Researcher: The target is a DUF3788 domain-containing protein from Propionibacteriales, with this sequence: MGNVFTDAQVRPEQGAISVALGDASSVWDEATEVFASAGAEVTWRHYRDGGWLAKASRNGKTLAWLCVTPGVLQVSFHFAERLRETLSNDRAINGHLRERIAQMPTSGNLFSIPLEVRTPDEVGDVKQLVALKLSTK

The starting design is an 88-residue minibinder: MKSSKELVSEFIEALKAVLKDPSKENKERLRRVMKEIKEEEVQPEQIFSHLSKNFEPKVVRKIFGDRPDYALDYEHFFDLVEEFAEKQ

Backbone model:
Amino acid sequence: MGNVFTDAQVRPEQGAISVALGDASSVWDEATEVFASAGAEVTWRHYRDGGWLAKASRNGKTLAWLCVTPGVLQVSFHFAERLRETLSNDRAINGHLRERIAQMPTSGNLFSIPLEVRTPDEVGDVKQLVALKLSTK
Amino acid sequence: MKSSKELVSEFIEALKAVLKDPSKENKERLRRVMKEIKEEEVQPEQIFSHLSKNFEPKVVRKIFGDRPDYALDYEHFFDLVEEFAEKQ
């Protein structure tokens, strides 16, 4: 199951997002509030093969990519590979995220942390990764 | 109409050609493919993924440096590739 929003003529809007997320619908408001509190804008763009994706950015820096799938908000973060060792050993970062950072494959000079967000606790992971994006690079 | 896979393949081959022979013709071919990709709304992350698989990490680093966050959208991706190609 992939991106709910595939039609280039139908820009995502709050009602449709809530329907798509179902029981997880509160997660959209909670996650976007994390970005708003960080001073970020969330902007939508349609891609031919990926459908509608939202980009959270602040002062020209991309913080994360958001994709609405049935019942799940996907939030993806990219980090420079040079940061992997430092972040995977940083005891201020939750253990499950440190393990994830250590294990994710390299793509060129990046690694990515894709989050599947269904619950408020998982929005906590979004909040931590946003803070990391703002404090690095 | 070309698929995203075909466009990405053309981009990879055009970039390889510039690296092998940085002639005016090869640089112009690369620019034309990048323009087509941009017009067809192919996501830069898809291209970056294939580029990362087809080029050594040192080449990827020379193109994108320490600015990977900006390289994943249109405002930065094609500017960085074109800047790199002009230096060849």

How does it sit?

Modeller: All structures and binding effects here come from computation rather than measurement. Binder K2, S4, E40, E41, Q43, P44 and Y74 gather around the target's strand and loop from R45 to D49. Binder F48, P68 and L72 surround target L110, while binder D69 and D73 form salt bridges with target K133 and K55, respectively.

Researcher: What does E45D+P68M do?

Modeller: E45 in helix 3 grazes target H78, and P68 in helix 5 rests against target A80 and L110. Predicted binding is weaker than for the start. No reliable pose emerges, but a flexible methionine may fit poorly where the compact proline sits.

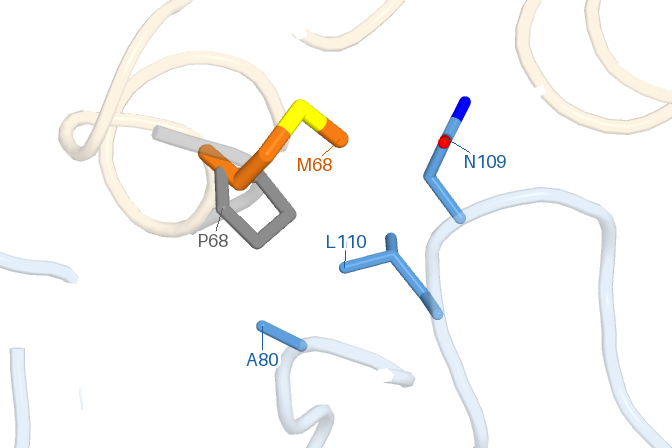
P68M near target A80, N109 and L110, with the old side chain gray, the new one orange and target residues blue. In every panel, a dashed line is a polar contact in that particular model; some don't hold up in repeat predictions, and the text doesn't count them.

Researcher: And F48L+D73E?

Modeller: F48 in helix 3 lies against target G108 and L110. Loop residue D73 pairs with target K55 and hydrogen-bonds to target T62. The predicted effect is negative, and the pose is uncertain. Losing the ring or lengthening the acid could each spoil the fit.

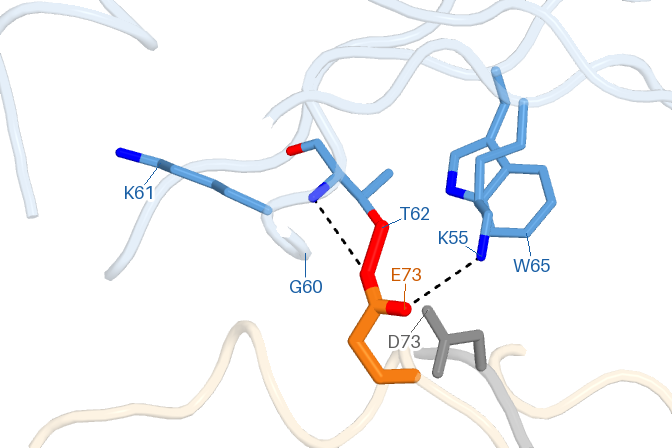
D73E beside target K55, T62 and W65.

Researcher: What about R61S+D73Q?

Modeller: R61 in helix 4 only brushes target N109, while D73 holds target K55 and T62. This design is predicted to bind far more weakly. It cannot be placed reliably, though glutamine lacks the charge for the salt bridge, a plausible cost.

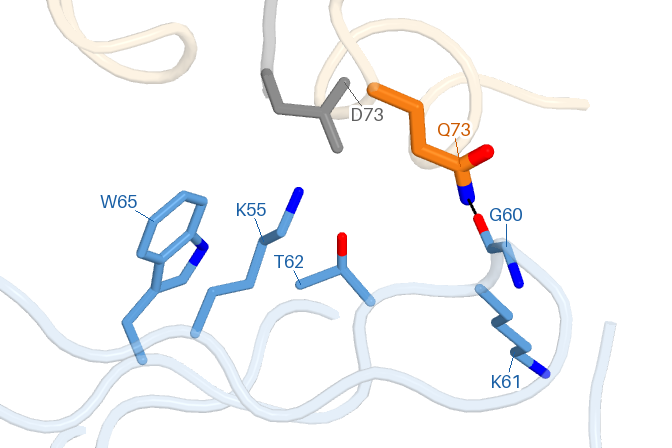
D73Q with target K55, K61 and T62.

Researcher: How does F48R+L72Y fare?

Modeller: Both original residues touch target L110, and L72 in helix 5 also meets target H78. The pair is predicted to destabilize the complex greatly. Without a dependable pose, I can only infer that added charge or bulk suits this hydrophobic patch poorly.

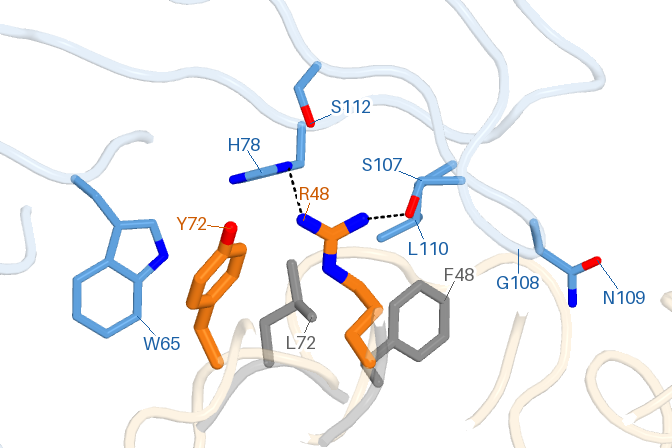
F48R+L72Y around target H78, G108 and L110.

Researcher: What happens with D66K+Y70N?

Modeller: Loop residue D66 skims target R82, and Y70 in helix 5 leans on target G60 and K61. The substitutions are predicted to be deleterious. Their contacts are unresolved, but lysine might repel target R82.

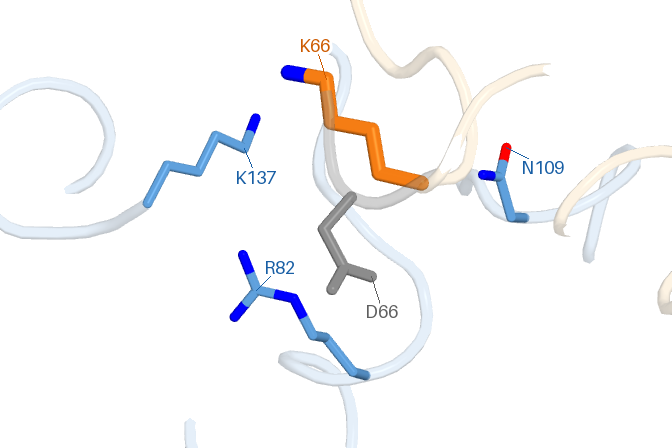
D66K laid onto the earlier design's pose, near target R82, N109 and K137.

Researcher: And S4E+Q43L?

Modeller: S4 in helix 1 hydrogen-bonds to target D49, and loop residue Q43 sits against target Y47. Predicted binding is much weaker, with no trustworthy pose. Glutamate may repel target D49, and leucine gives up a polar side chain.

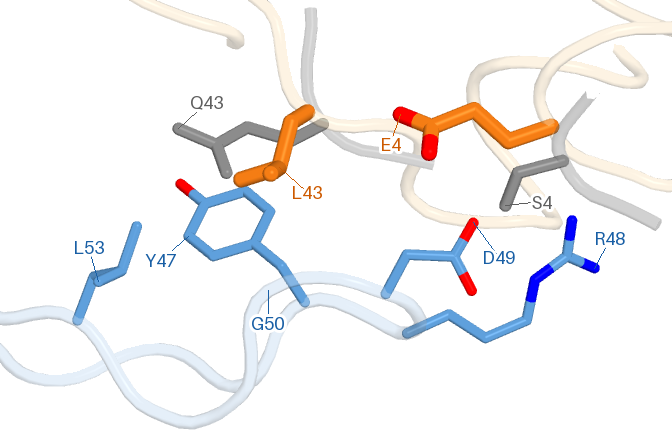
S4E+Q43L near target Y47, R48 and D49.

Researcher: What of E40K+L72I?

Modeller: E40 in helix 2 forms a salt bridge with target R48, and L72 contacts target H78 and L110. The predicted effect is strongly negative. The arrangement is unclear, but charge reversal beside the arginine or isoleucine's different branching could be responsible.

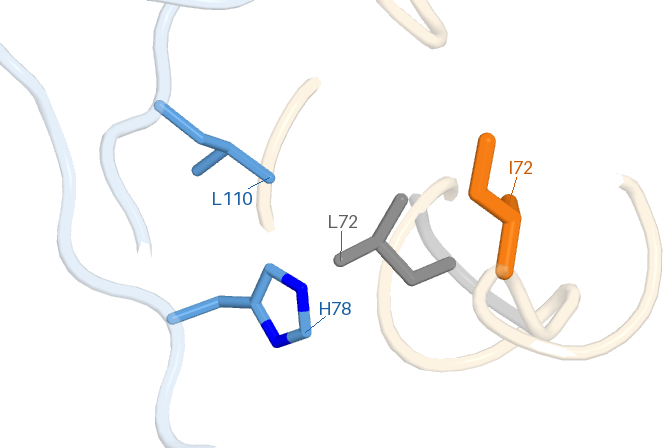
L72I beside target H78 and L110.

Researcher: How about F48M+L72S?

Modeller: F48 and L72 both flank target L110. Replacing them this way is predicted to be highly deleterious, so the start remains the running best. No pose is convincing, though serine would probably leave much of the hydrophobic patch uncovered.

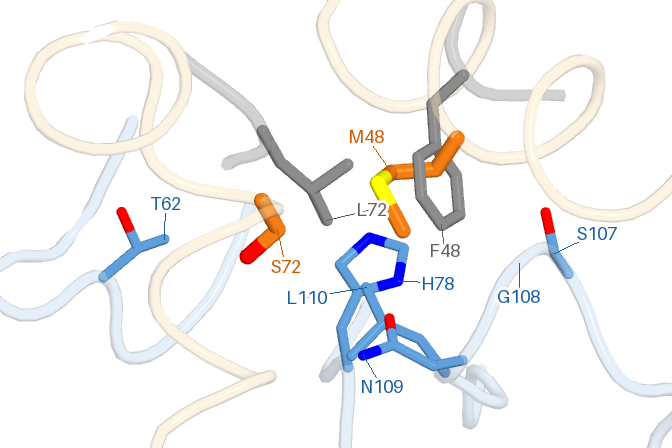
F48M+L72S with target H78, G108 and L110.

Researcher: What does E41A+S49T do?

Modeller: Loop residue E41 makes a salt bridge with target R45 and a backbone-to-backbone hydrogen bond with target R48. S49 in helix 3 grazes target S107. Predicted binding is stronger, and both substitutions carry forward. A41 keeps the backbone bond, while T49 has no lasting contact. The salt bridge appears dispensable, but the contacts do not explain the gain.

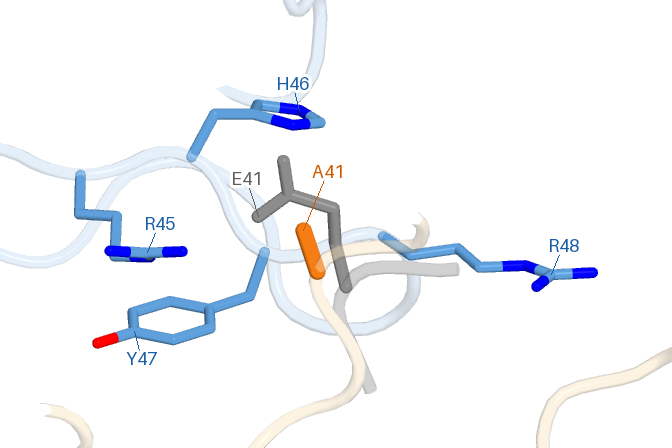
E41A alongside target R45, H46, Y47 and R48.

Researcher: And adding Q43E+Y70E?

Modeller: In the running best, Q43 touches target Y47 and hydrogen-bonds to the backbone of target G50, while Y70 hardly reaches target G60. The pair is predicted to stabilize the complex, and both are kept. E43 preserves the glutamine's contacts, and E70 lies against target K61. Binder D66 settles against target R82, although binder R67 comes near the like charges of target R82 and K133. Extra negative charge may suit this basic surface.

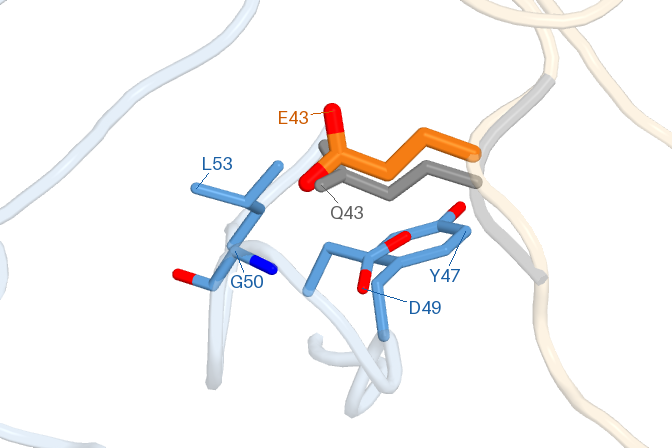
Q43E near target Y47, D49 and G50.

Researcher: What about S4E+D73Y?

Modeller: S4 now hydrogen-bonds to target R48 and D49, and D73 still engages target K55 and T62. The design is predicted to bind much more weakly than the running best. Its pose is unreliable, but it repeats two suspected liabilities: an acid near target D49 and no acid for target K55.

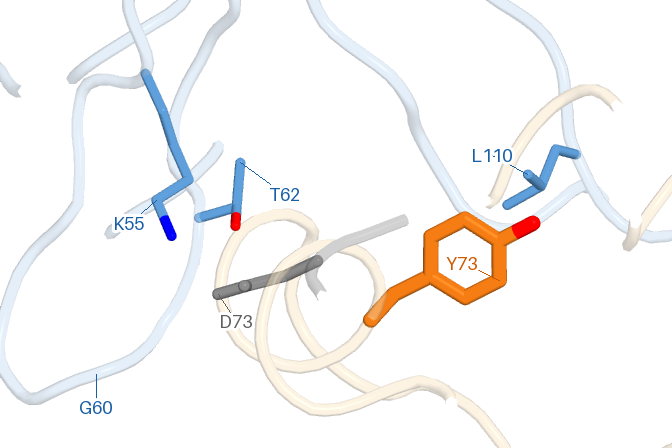
D73Y laid onto the earlier design's pose, with target K55, G60 and T62.

Researcher: And E70Q+D73I?

Modeller: E70 rests on target K61, and D73 bonds to target K55 and T62. The predicted effect is large and negative. The new contacts are uncertain, but removing two acids near lysines probably costs electrostatic attraction.

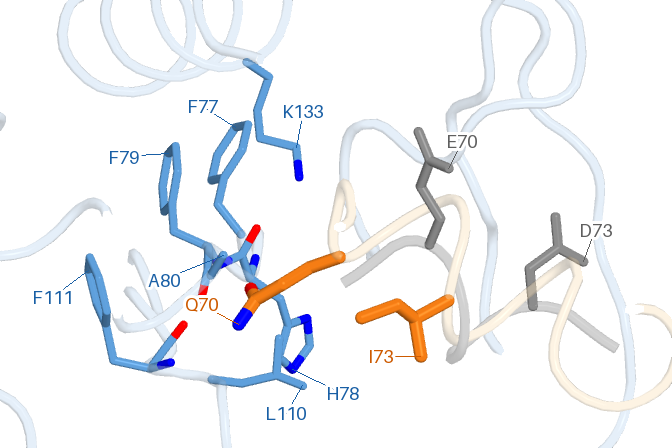
E70Q+D73I laid onto the earlier design's pose, with target H78, L110 and K133.

Researcher: How does S4D+D69V compare?

Modeller: S4 bonds to target R48 and D49. D69 in helix 5 touches target H78 and F79 and pairs with target K133. Predicted binding is far weaker, without a settled pose. Either an acid beside target D49 or the loss of one at binder position 69 might account for it.

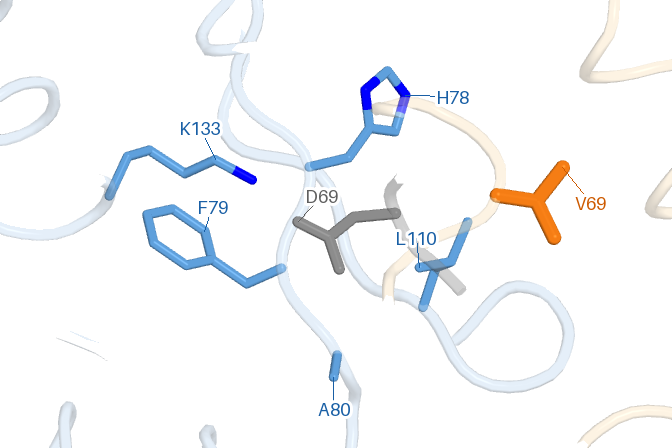
D69V laid onto the earlier design's pose, near target H78, F79 and K133.

Researcher: What happens with E43R+R67Y?

Modeller: E43 contacts target Y47 and G50. Loop residue R67 sits near target R82 and K133, hydrogen-bonds to the backbone of target T136 and touches target K137. The pair is predicted to destabilize the complex. R43 stays on target Y47 and Y67 on target K137, but both hydrogen bonds disappear. That loss, or the charge reversal, may outweigh any relief from repulsion.

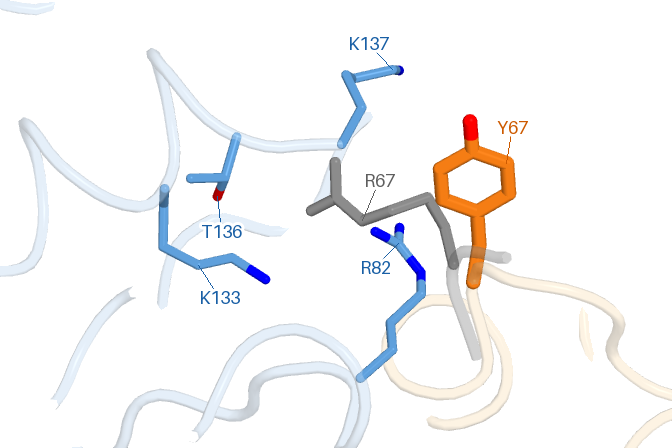
R67Y among target R82, K133, T136 and K137.

Researcher: And F48Y+D69E?

Modeller: F48 currently rests on target L110, and D69 meets target H78, F79 and K133. These substitutions are predicted to be beneficial, and both join the running best. Y48 covers target G108 and L110 and hydrogen-bonds to that glycine's backbone. E69 retains only target H78, losing the salt bridge.

Elsewhere, binder E70 gains hydrogen bonds to target T62, binder D66 stops packing against target R82, and binder R67 shifts from target R82 and K133 toward target K61. The new hydrogen bonds may explain the gain, though neither substitution is isolated.

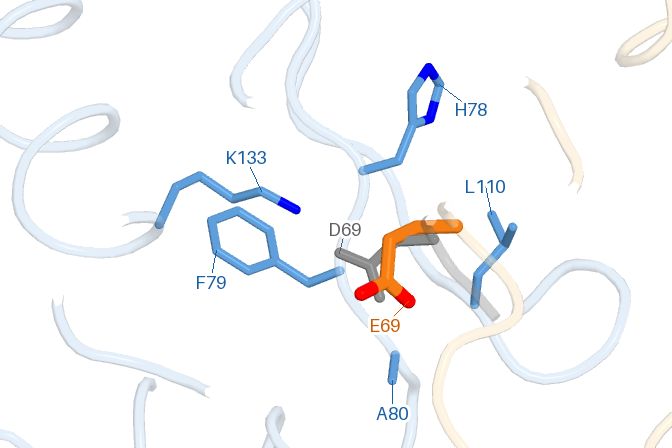
D69E beside target H78, F79 and K133.

Researcher: What does D66E+E69V do?

Modeller: The backbone of D66 hydrogen-bonds to target R82, and E69 lies against target H78. The design is predicted to bind far more weakly. E66 adds a salt bridge with target R82, and V69 touches target H78 and F79. However, binder E70 loses its bonds to target T62, and binder Y48 switches its hydrogen bond from target G108 to N109. Those shifts may cost more than the new contacts provide.

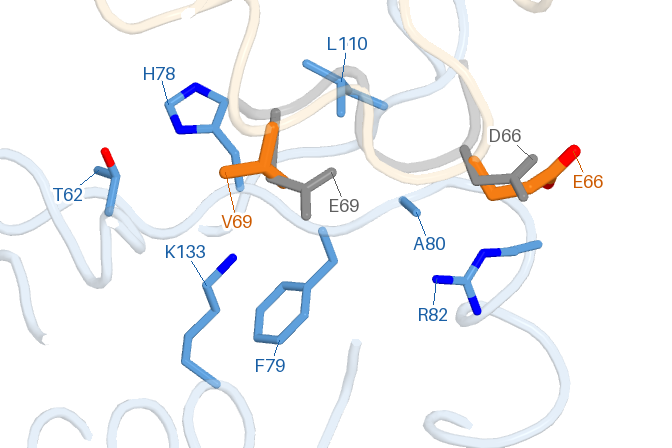
D66E+E69V near target H78, F79 and R82.

Researcher: How about E43F+E75A?

Modeller: E43 sits on target Y47, and E75 in helix 6 forms a salt bridge with target R45. The pair is predicted to be strongly deleterious. F43 reaches target Y47, L53 and W65, but A75 makes no steady contact. Again, binder E70 lets go of target T62, and the hydrogen bond from binder Y48 moves to target N109. Extra hydrophobic contact apparently cannot repay the polar losses.

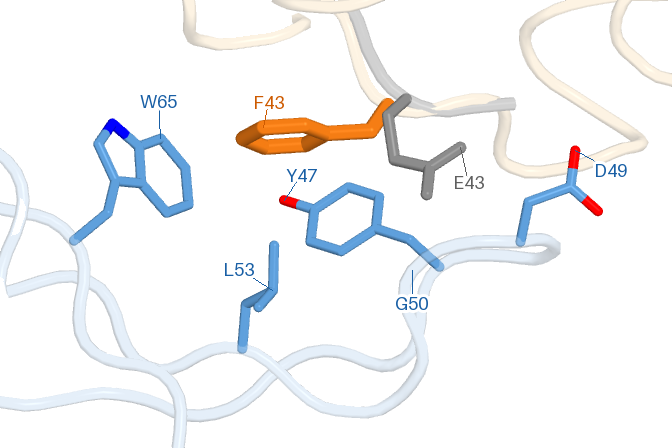
E43F with target Y47, L53 and W65.

Researcher: And E40Q+R67Q?

Modeller: E40 pairs with target R48, and R67 lies near the like charge of target K61. The combination is predicted to be neutral, so the running best stays. Q40 only brushes target R48, Q67 touches target K137, and binder Q46 gains a hydrogen bond to target D49. Lost attraction and relieved repulsion may cancel, or both may matter little.

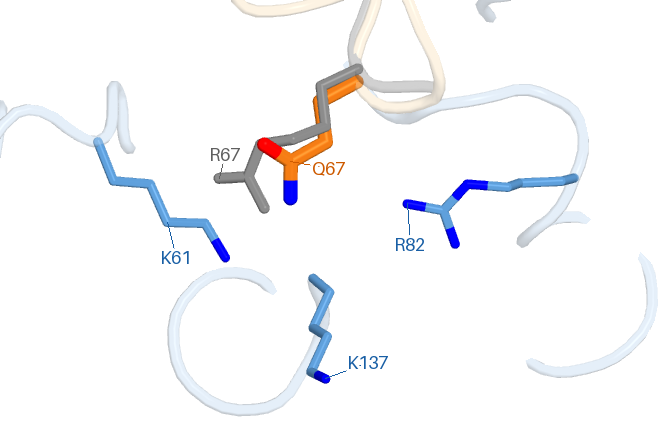
R67Q near target K61, R82 and K137.

Researcher: Which design is best overall?

Modeller: The one carrying E41A+Q43E+F48Y+S49T+D69E+Y70E, which has a confidently modelled interface and is predicted to bind far more tightly than the start: MKSSKELVSEFIEALKAVLKDPSKENKERLRRVMKEIKEEAVEPEQIYTHLSKNFEPKVVRKIFGDRPEEALDYEHFFDLVEEFAEKQ

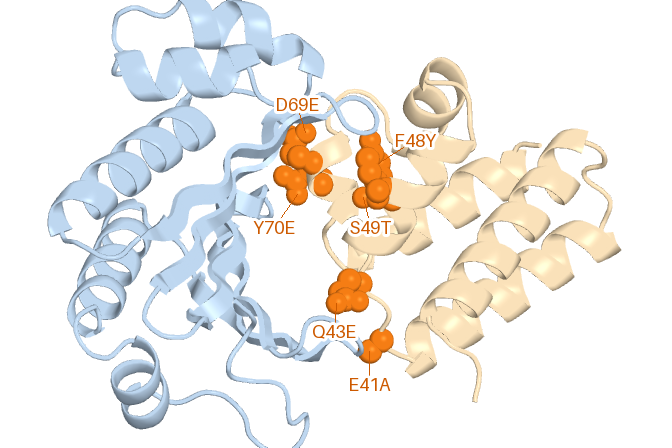
The whole final complex, with the target pale blue, the binder pale orange and side chains that differ from the start as orange spheres.

Researcher: What does this target want from a binder?

Modeller: The predictions favor a snug hydrophobic patch with acidic residues around it, though the substitutions come in pairs, so individual roles are inferred. Around target L110, they favor binder P68, L72 and an aromatic ring at position 48, where tyrosine can also bond to the target backbone.

Among the binder's acids, they favor D73 for target K55, E70 for target T62, E75 for target R45, E69 against target H78 and E43 against target Y47. Binder position 41 holds target R48 through its backbone, so alanine suffices, and a small, uncharged serine suits position 4.

The predictions argue against acids at binder position 4, positive charges at 40, 43, 48 or 66, hydrophobic replacements at 43 or 69, and replacing L72 or D73. They also suggest judging a new contact by what it displaces, since added packing or an extra salt bridge can accompany much weaker predicted binding.